Researcher: The target is bacterial xanthine-guanine phosphoribosyltransferase: MSDTDFSTHERFFVSWEELHRDTRKLAKRLLPAEQWQGAIAITRGGLIPAAIIARELNIRLIDTICIKTYDYQERGDSKIIKQCDTDGTRMLLIDDLVDTGKTARAVKSIVPNARFVTVYAKPEGRREVDDFIKEVPQDTWINFPWDMELNYSSPLVDRED

The starting minibinder is: GLEGMSPVELVQEFLRIAKEKGPNAKKDFFKIARALDDPDEKKEALYKLAIIIQKNAGDDEKLFAEVDELLKEFGLTDEEVRDAVHRLVKALIQ

Folding the sequences together gives this model.
Amino acid sequence: MSDTDFSTHERFFVSWEELHRDTRKLAKRLLPAEQWQGAIAITRGGLIPAAIIARELNIRLIDTICIKTYDYQERGDSKIIKQCDTDGTRMLLIDDLVDTGKTARAVKSIVPNARFVTVYAKPEGRREVDDFIKEVPQDTWINFPWDMELNYSSPLVDRED
Amino acid sequence: GLEGMSPVELVQEFLRIAKEKGPNAKKDFFKIARALDDPDEKKEALYKLAIIIQKNAGDDEKLFAEVDELLKEFGLTDEEVRDAVHRLVKALIQ
């Protein structure tokens, strides 16, 4: 079974193991670690990738940008709930996915000097990210492991594999 | 039915049904998803849409009124996106 053939799926599931493996591959591409003074996670999707990358690169300074792309009563601009006190110089900016790039453009105006990376990218948004591990088709629904809910599992004696 | 599904399961079921209705409904599903860039917002909007459809089965006037309120809530005021939502809803209630 291909480990990266996203081109044939309209939706796919990312396991914890796949996410961890892909994110460590991304961290390896960000060496040498000494070039980075810190990391900024775009919440919420960027939190787990940022933790993995920061651990692999021995980065201790971890900050967040908390953004909501709509207001229940008014929709049109991204809303920054919390930002950080840096222009991004020698900082990583981390998210799980860049889709259309709308969120990316809003956050990059806050930290314009940060290097923006994601684990996955879609074609419409890929020009907004500096690096990523895998591109997936635009019309793909990605199911991240933190979104999957527990289901009743059949008893082991009733299962194949 | 959509009853008893988690938000993740419900969105997956939505996509499955949209694919069953044909390529136009599938395109409309993804047009809505693309209008919301953040994965959390996409899930919330599609989940609420599914609830509105289920709740208002058989009352099309109330259904589309609630759909339009949802569009305002998420700032989906672009006519092309609004039309895609309405087409998708019509396809799903057939």
């Amino acid at each position: 079974m291909s480990d990266t053939d996203f081109s044939t799926h309209e939706r796919f599931f990312v396991s914890w193991e796949e996410l961890h493996r892909d994110t460590r591959k991304l961290a390896k591409r960000l060496l040498p670690a000494e070039q980075w003074q810190g990391a900024i996670a775009i919440t919420r999707g960027g939190l787990i990738p940022a933790a993995i990358i920061a651990r692999e690169l021995n980065i201790r300074l971890i900050d967040t940008i908390c953004i909501k792309t709509y207001d229940y009563q008014e929709r049109g601009d991204s809303k920054i709930i919390k930002q950080c006190d840096t222009d991004g110089t020698r900082m990583l900016l981390i998210d799980d996915l860049v889709d259309t790039g709308k969120t990316a453009r809003a956050v990059k105006s806050i930290v314009p000097n940060a290097r923006f990376v994601t684990v996955y990218a879609k074609p419409e948004g890929r020009r907004e990210v500096d690096d990523f591990i895998k591109e997936v088709p635009q019309d793909t629904w990605i199911n991240f492991p933190w979104d999957m809910e527990l289901n009743y599992s059949s008893p082991l004696v009733d299962r194949e594999d | 039915g959509l009853e008893g599904m988690s938000p993740v399961e419900l969105v997956q079921e939505f996509l499955r049904i949209a694919k069953e209705k044909g390529p136009n409904a599938k395109k409309d599903f993804f047009k809505i998803a693309r209008a919301l860039d953040d994965p959390d917002e996409k899930k919330e909007a599609l989940y609420k849409l599914a609830i509105i459809i289920q709740k208002n089965a058989g009352d099309d006037e109330k259904l589309f009124a609630e759909v339009d309120e949802l569009l305002k809530e998420f700032g989906l005021t672009d006519e092309e996106v609004r039309d895609a939502v309405h087409r998708l809803v019509k396809a799903l209630i057939q």

Modeller: All structures and outcomes here are computed predictions, and none has been confirmed by experiment.

Researcher: Take binder mutation E41→Y, in helix 3. The starting template has no reliable pose, so its contacts are unknown. Does predicted binding drop?

Modeller: Yes, it drops. The tyrosine version also lacks a dependable pose, so no contact explains why.

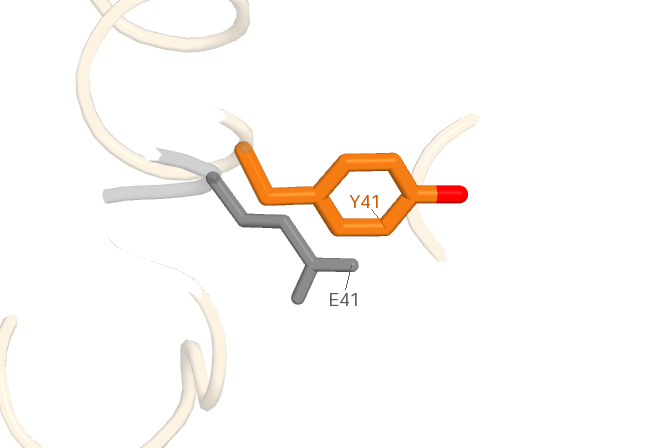
E41→Y with the old binder laid onto the new pose, old side chain gray and new orange; target residues, blue in these close-ups, are too distant to draw. Here and below, any dashes link polar atoms that lie close in one sampled model; some don't hold up in repeat predictions, and the text doesn't count them.

Researcher: How does E44→I, in the same unplaced helix, stack up against the template?

Modeller: Behind it in predicted binding. The placement stays uncertain and offers no explanation.

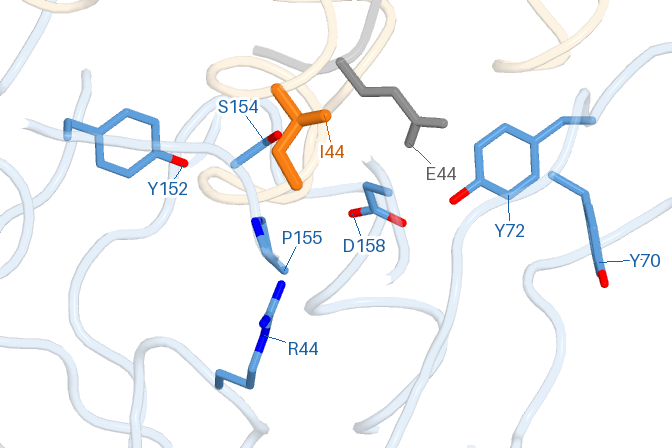
E44→I with target residues including R44, Y70 and Y72.

Researcher: How does V8→I, in helix 1 and also without known contacts, change predicted affinity?

Modeller: It probably lowers it. The larger side chain still yields no trustworthy pose, and the starting design remains the template.

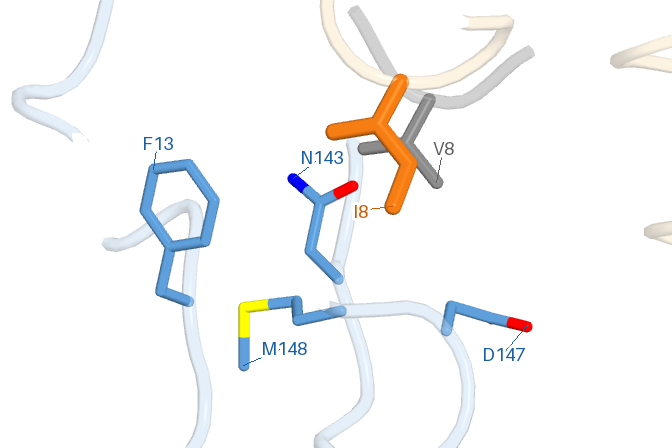
V8→I with target F13, N143, D147 and M148.

Researcher: L36→I/P39→H alters a loop and helix 3, neither yet placed. Estimate whether it improves, impairs or maintains binding.

Modeller: It likely improves it, and becomes the template. A credible pose appears, with I36 against target T69. H39 rests on target L97 and F144 and hydrogen-bonds to the backbone of target I142. Histidine offers an aromatic ring and hydrogen-bond donors that proline lacks, which may anchor the binder, though neither mutation is tested alone.

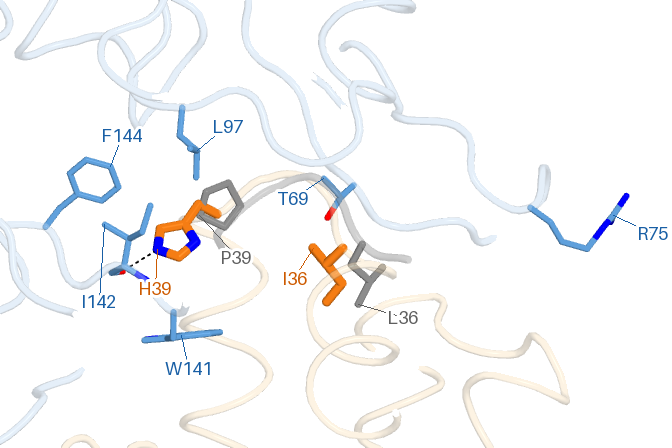
L36→I/P39→H with target residues including T69, L97, I142 and F144.

Researcher: K72, in helix 4, grazes target Y72. Would K72→N bind better or worse?

Modeller: Neither; the prediction is about the same, so the template stays. N72 leans on that tyrosine and binder K26 meets target E10, apparently adding little.

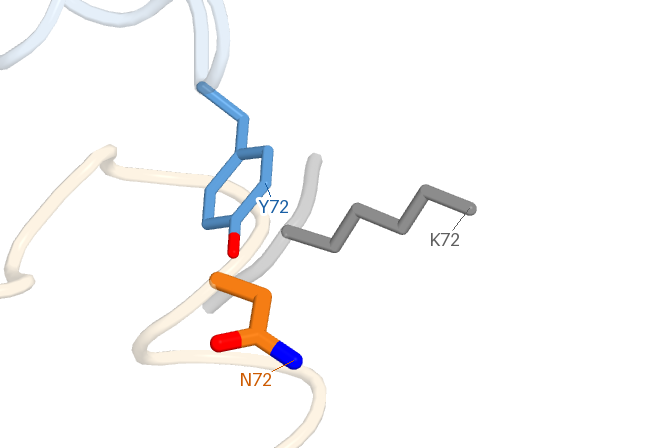
K72→N with target Y72.

Researcher: In helix 1, L15 brushes target W141; in helix 4, E73 brushes target Y70 and Y72. Is L15→V/E73→H expected to keep, gain or lose binding?

Modeller: It is likely to lose binding. H73 settles against target Y70, but V15 has no stable partner, the pose moves, and binder Q12 leaves target F13. The shorter valine may loosen helix 1, but either mutation could be responsible.

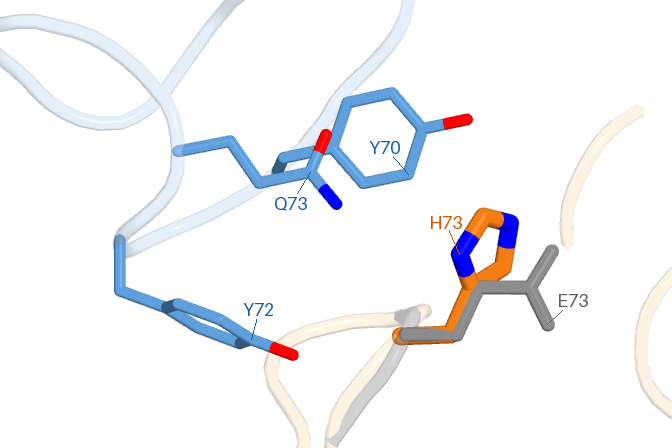
E73→H, with the old binder laid onto the new pose, near target Y70, Y72 and Q73.

Researcher: Loop residue S6 has no lasting target contact. Judge S6→E: does predicted binding drop?

Modeller: No, it holds steady, and the template is unchanged. E6 lies near target E149, and binder D40 near target D147. These like-charge pairings seem tolerated, perhaps because water screens them.

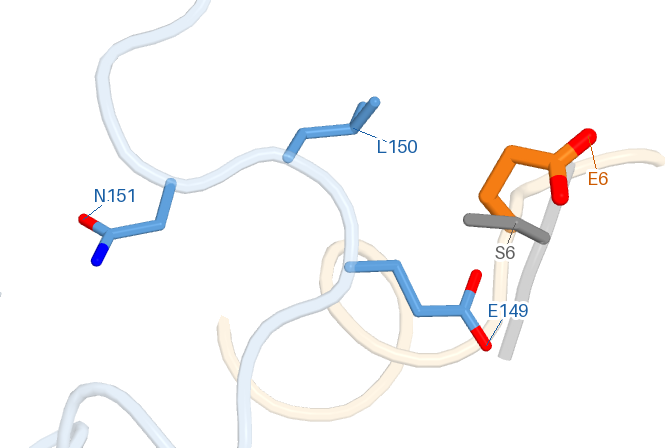
S6→E with target E149, L150 and N151.

Researcher: F30, in helix 2, lies against target D139 and T140, and F74, in helix 4, against target Y70. How does F30→H/F74→D stack up?

Modeller: Far behind the template in predicted binding, with no reliable pose left. Replacing both hydrophobic rings with polar groups may remove interface packing or unsettle the binder's fold; their effects cannot be separated here.

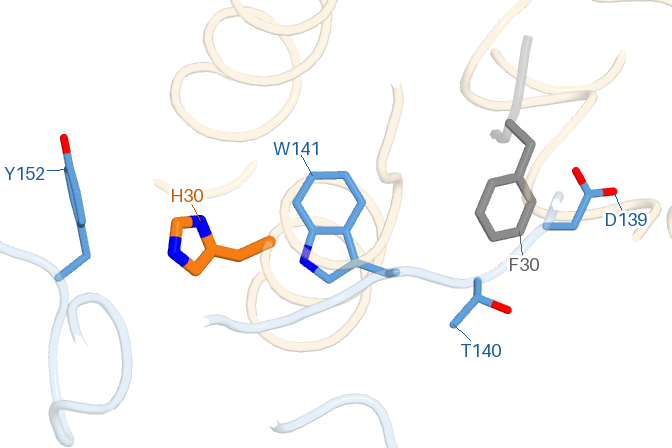
F30→H, with the variant laid onto the earlier pose, near target D139, T140 and W141.

Researcher: Loop residue D37 hydrogen-bonds to the backbone and side chains of target T100 and T103. It also touches target K102 and sits near the like charge of target D99. How does D37→N change affinity?

Modeller: It probably lowers it sharply, and the pose becomes uncertain. Backbone NH groups and threonine hydroxyls make a good cradle for an anion. Asparagine removes the charge and turns an acceptor into a donor, which likely outweighs any relief from target D99.

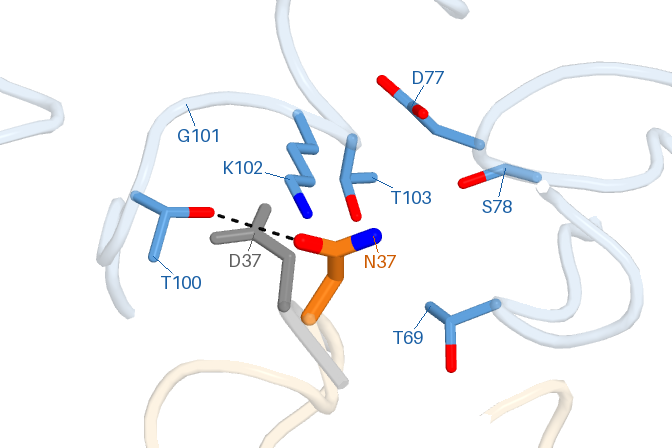
D37→N with target residues including T100, G101, K102 and T103.

Researcher: V8 has no consistent partner in the current pose. Estimate what V8→N does to binding.

Modeller: It likely improves it, and is carried forward. N8 hydrogen-bonds to target W141 and N143 and touches target D147, so an amide seems to use polar groups that valine cannot. Binder K26 and F30 also reach target E10, while binder Q12 and F29 leave target F13 and W141, respectively.

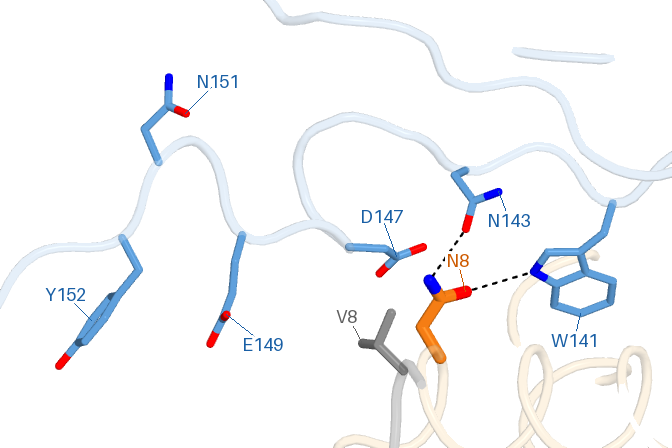
V8→N with target residues including W141, N143 and D147.

Researcher: F30 now spans target E10, D139 and T140. E41 touches target K68 and hydrogen-bonds to target T69. Would F30→M/E41→D bind better or worse?

Modeller: Much worse than the template, by prediction. Of those partners, M30 keeps only D139 and D41 only K68. The pose shifts and binder N8 loses its hydrogen bonds, despite a new salt bridge from binder K26 to target D139. The lost ring, the shorter acid or both could be the cause.

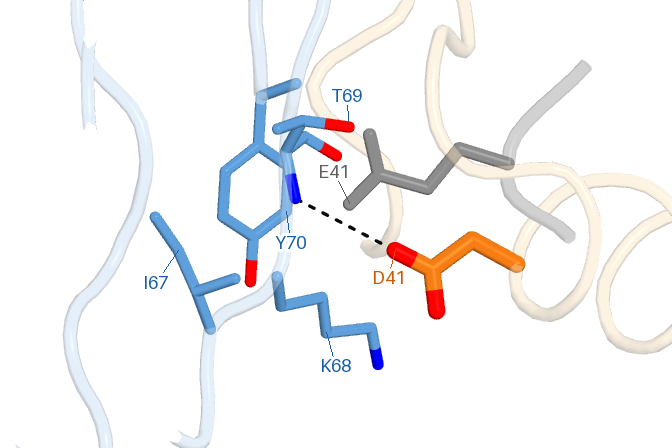
E41→D with target I67, K68, T69 and Y70.

Researcher: R16, in helix 1, holds no steady contact. Is R16→D expected to keep, gain or lose binding?

Modeller: It is likely to gain, and becomes the template. D16 forms a salt bridge with target R11, and binder Q12 adds a backbone hydrogen bond to that arginine. Reversing the charge plausibly lets helix 1 engage a residue it previously repelled.

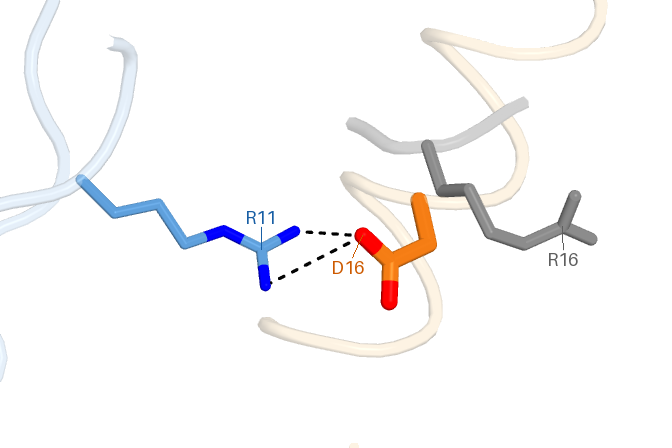
R16→D with target R11.

Researcher: Q12 hydrogen-bonds to target R11 and N143 and also nestles against that arginine. Judge Q12→N: does predicted binding drop?

Modeller: No, it climbs, and this is the new template. The hydrogen bonds survive while the packing on target R11 goes. The contacts don't explain the gain, though a shorter amide may give up less flexibility on binding.

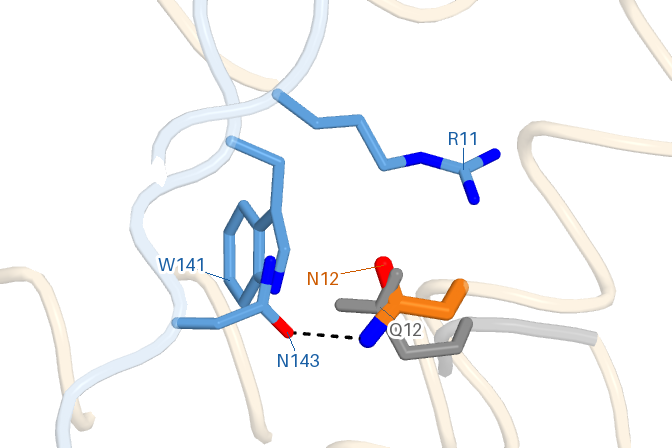
Q12→N with target R11, W141 and N143.

Researcher: In helix 3, K43 lies on target W141 and forms a salt bridge with target D147, while E44 has no regular partner. How does K43→I/E44→D stack up?

Modeller: Roughly level in the prediction, so it is not kept. I43 retains the tryptophan contact, D44 stays free, and binder K42 moves away from the like charge of target K122. The lost salt bridge seems dispensable, unless that relief offsets it.

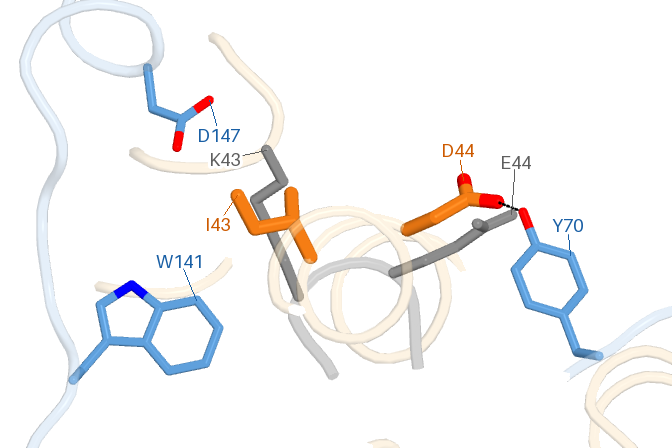
K43→I/E44→D with target Y70, W141 and D147.

Researcher: Loop residue M5 skims target Y152, and L46, in helix 3, skims target W141. How does M5→S/L46→E change affinity?

Modeller: It probably lowers it greatly. S5 loses contact, E46 and binder F29 meet target W141, and the pose changes. A carboxylate may suit this hydrophobic spot poorly, but losing the methionine could also matter.

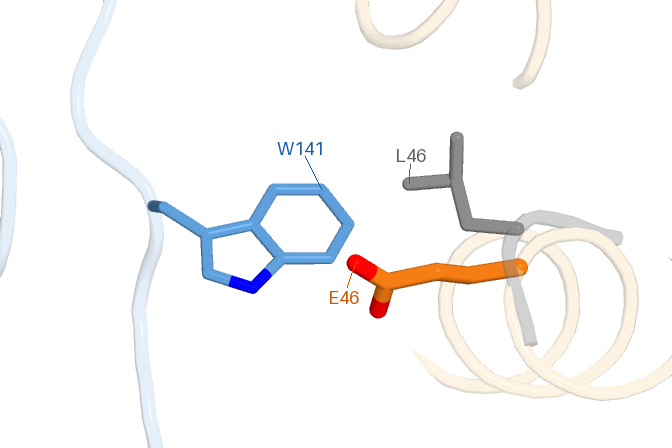
L46→E, with the old binder laid onto the new pose, beside target W141.

Researcher: R34, in helix 2, forms salt bridges with target E124 and D139. Loop residue D38 just reaches target T69. Estimate the effect of R34→E/D38→P on binding.

Modeller: It likely impairs it severely. E34 touches target T100 but now faces both acids with a matching charge, while P38 rests on target T69. Repulsion is the natural suspect, although proline may also distort the loop carrying binder D37.

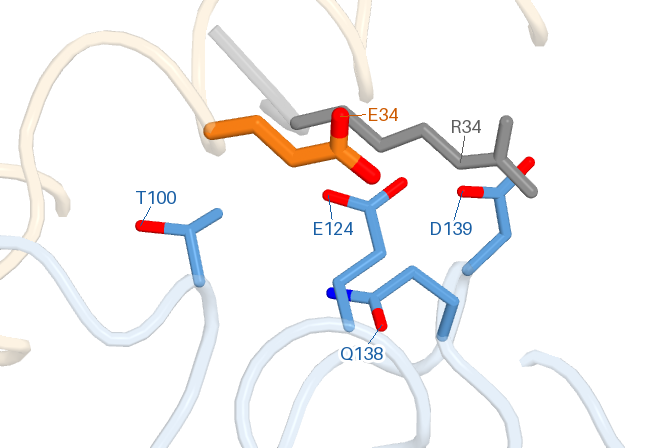
R34→E with target T100, E124, Q138 and D139.

Researcher: F30 still covers target E10, D139 and T140. Would F30→V bind better or worse?

Modeller: It is predicted to be far worse. V30 reaches only target D139. This mutation stands alone and suggests that the site needs a broad hydrophobic ring, which fits the earlier losses involving histidine and methionine.

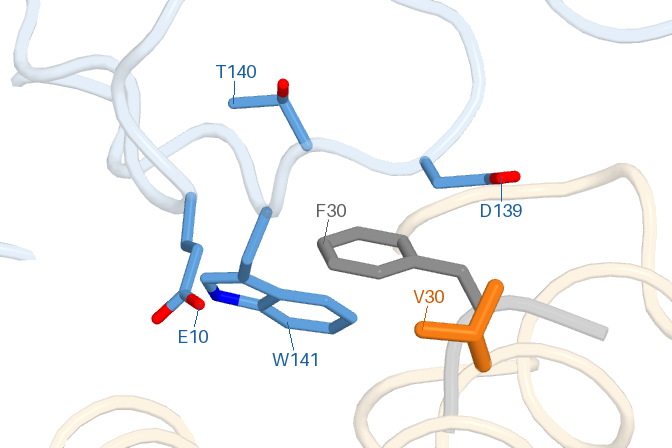
F30→V with target E10, D139, T140 and W141.

Researcher: F74 no longer has a dependable target contact. Is F74→Y expected to keep, gain or lose binding?

Modeller: It is likely to keep it, so the template stands. Y74 touches target Y70 without evident benefit, suggesting that this position is peripheral and tolerates either ring.

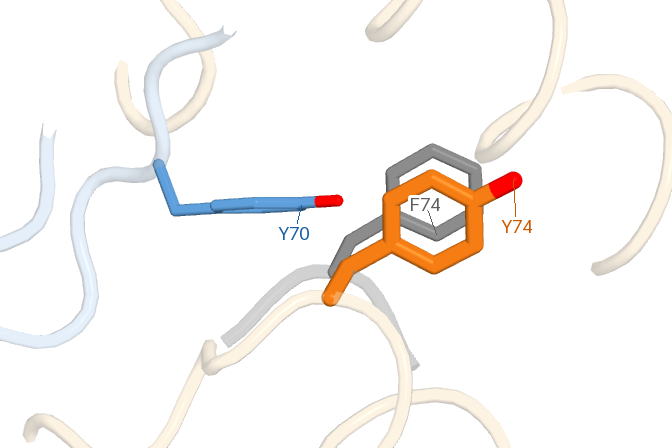
F74→Y with target Y70.

Researcher: Which design is best overall?

Modeller: The one carrying V8→N/Q12→N/R16→D/L36→I/P39→H, which has a well-defined modelled interface and far better predicted binding than the start: GLEGMSPNELVNEFLDIAKEKGPNAKKDFFKIARAIDDHDEKKEALYKLAIIIQKNAGDDEKLFAEVDELLKEFGLTDEEVRDAVHRLVKALIQ

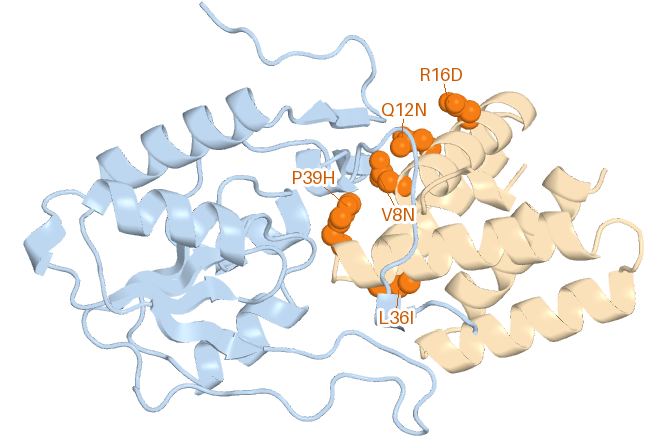
The final complex, target pale blue and binder pale orange, with side chains that differ from the start as orange spheres.

Researcher: What does this target want from a binder?

Modeller: The predictions favor an aspartate at binder position 37, held by the target's T100–T103 segment, and a phenylalanine at 30 across target E10, D139 and T140. Along helix 1, they favor short amides at 8 and 12 for target W141, N143 and R11, and an acid at 16 facing that arginine. Less certainly, because the mutations came in pairs, they favor I36 with H39, the histidine beside target I142 and F144, and a positive charge at 34 for target E124 and D139.

They argue against neutralizing binder D37 or shrinking F30 and, more tentatively, against acids at 34 and 46. Binder positions 6 and 72 appear tolerant, and an added contact alone does not ensure better predicted binding.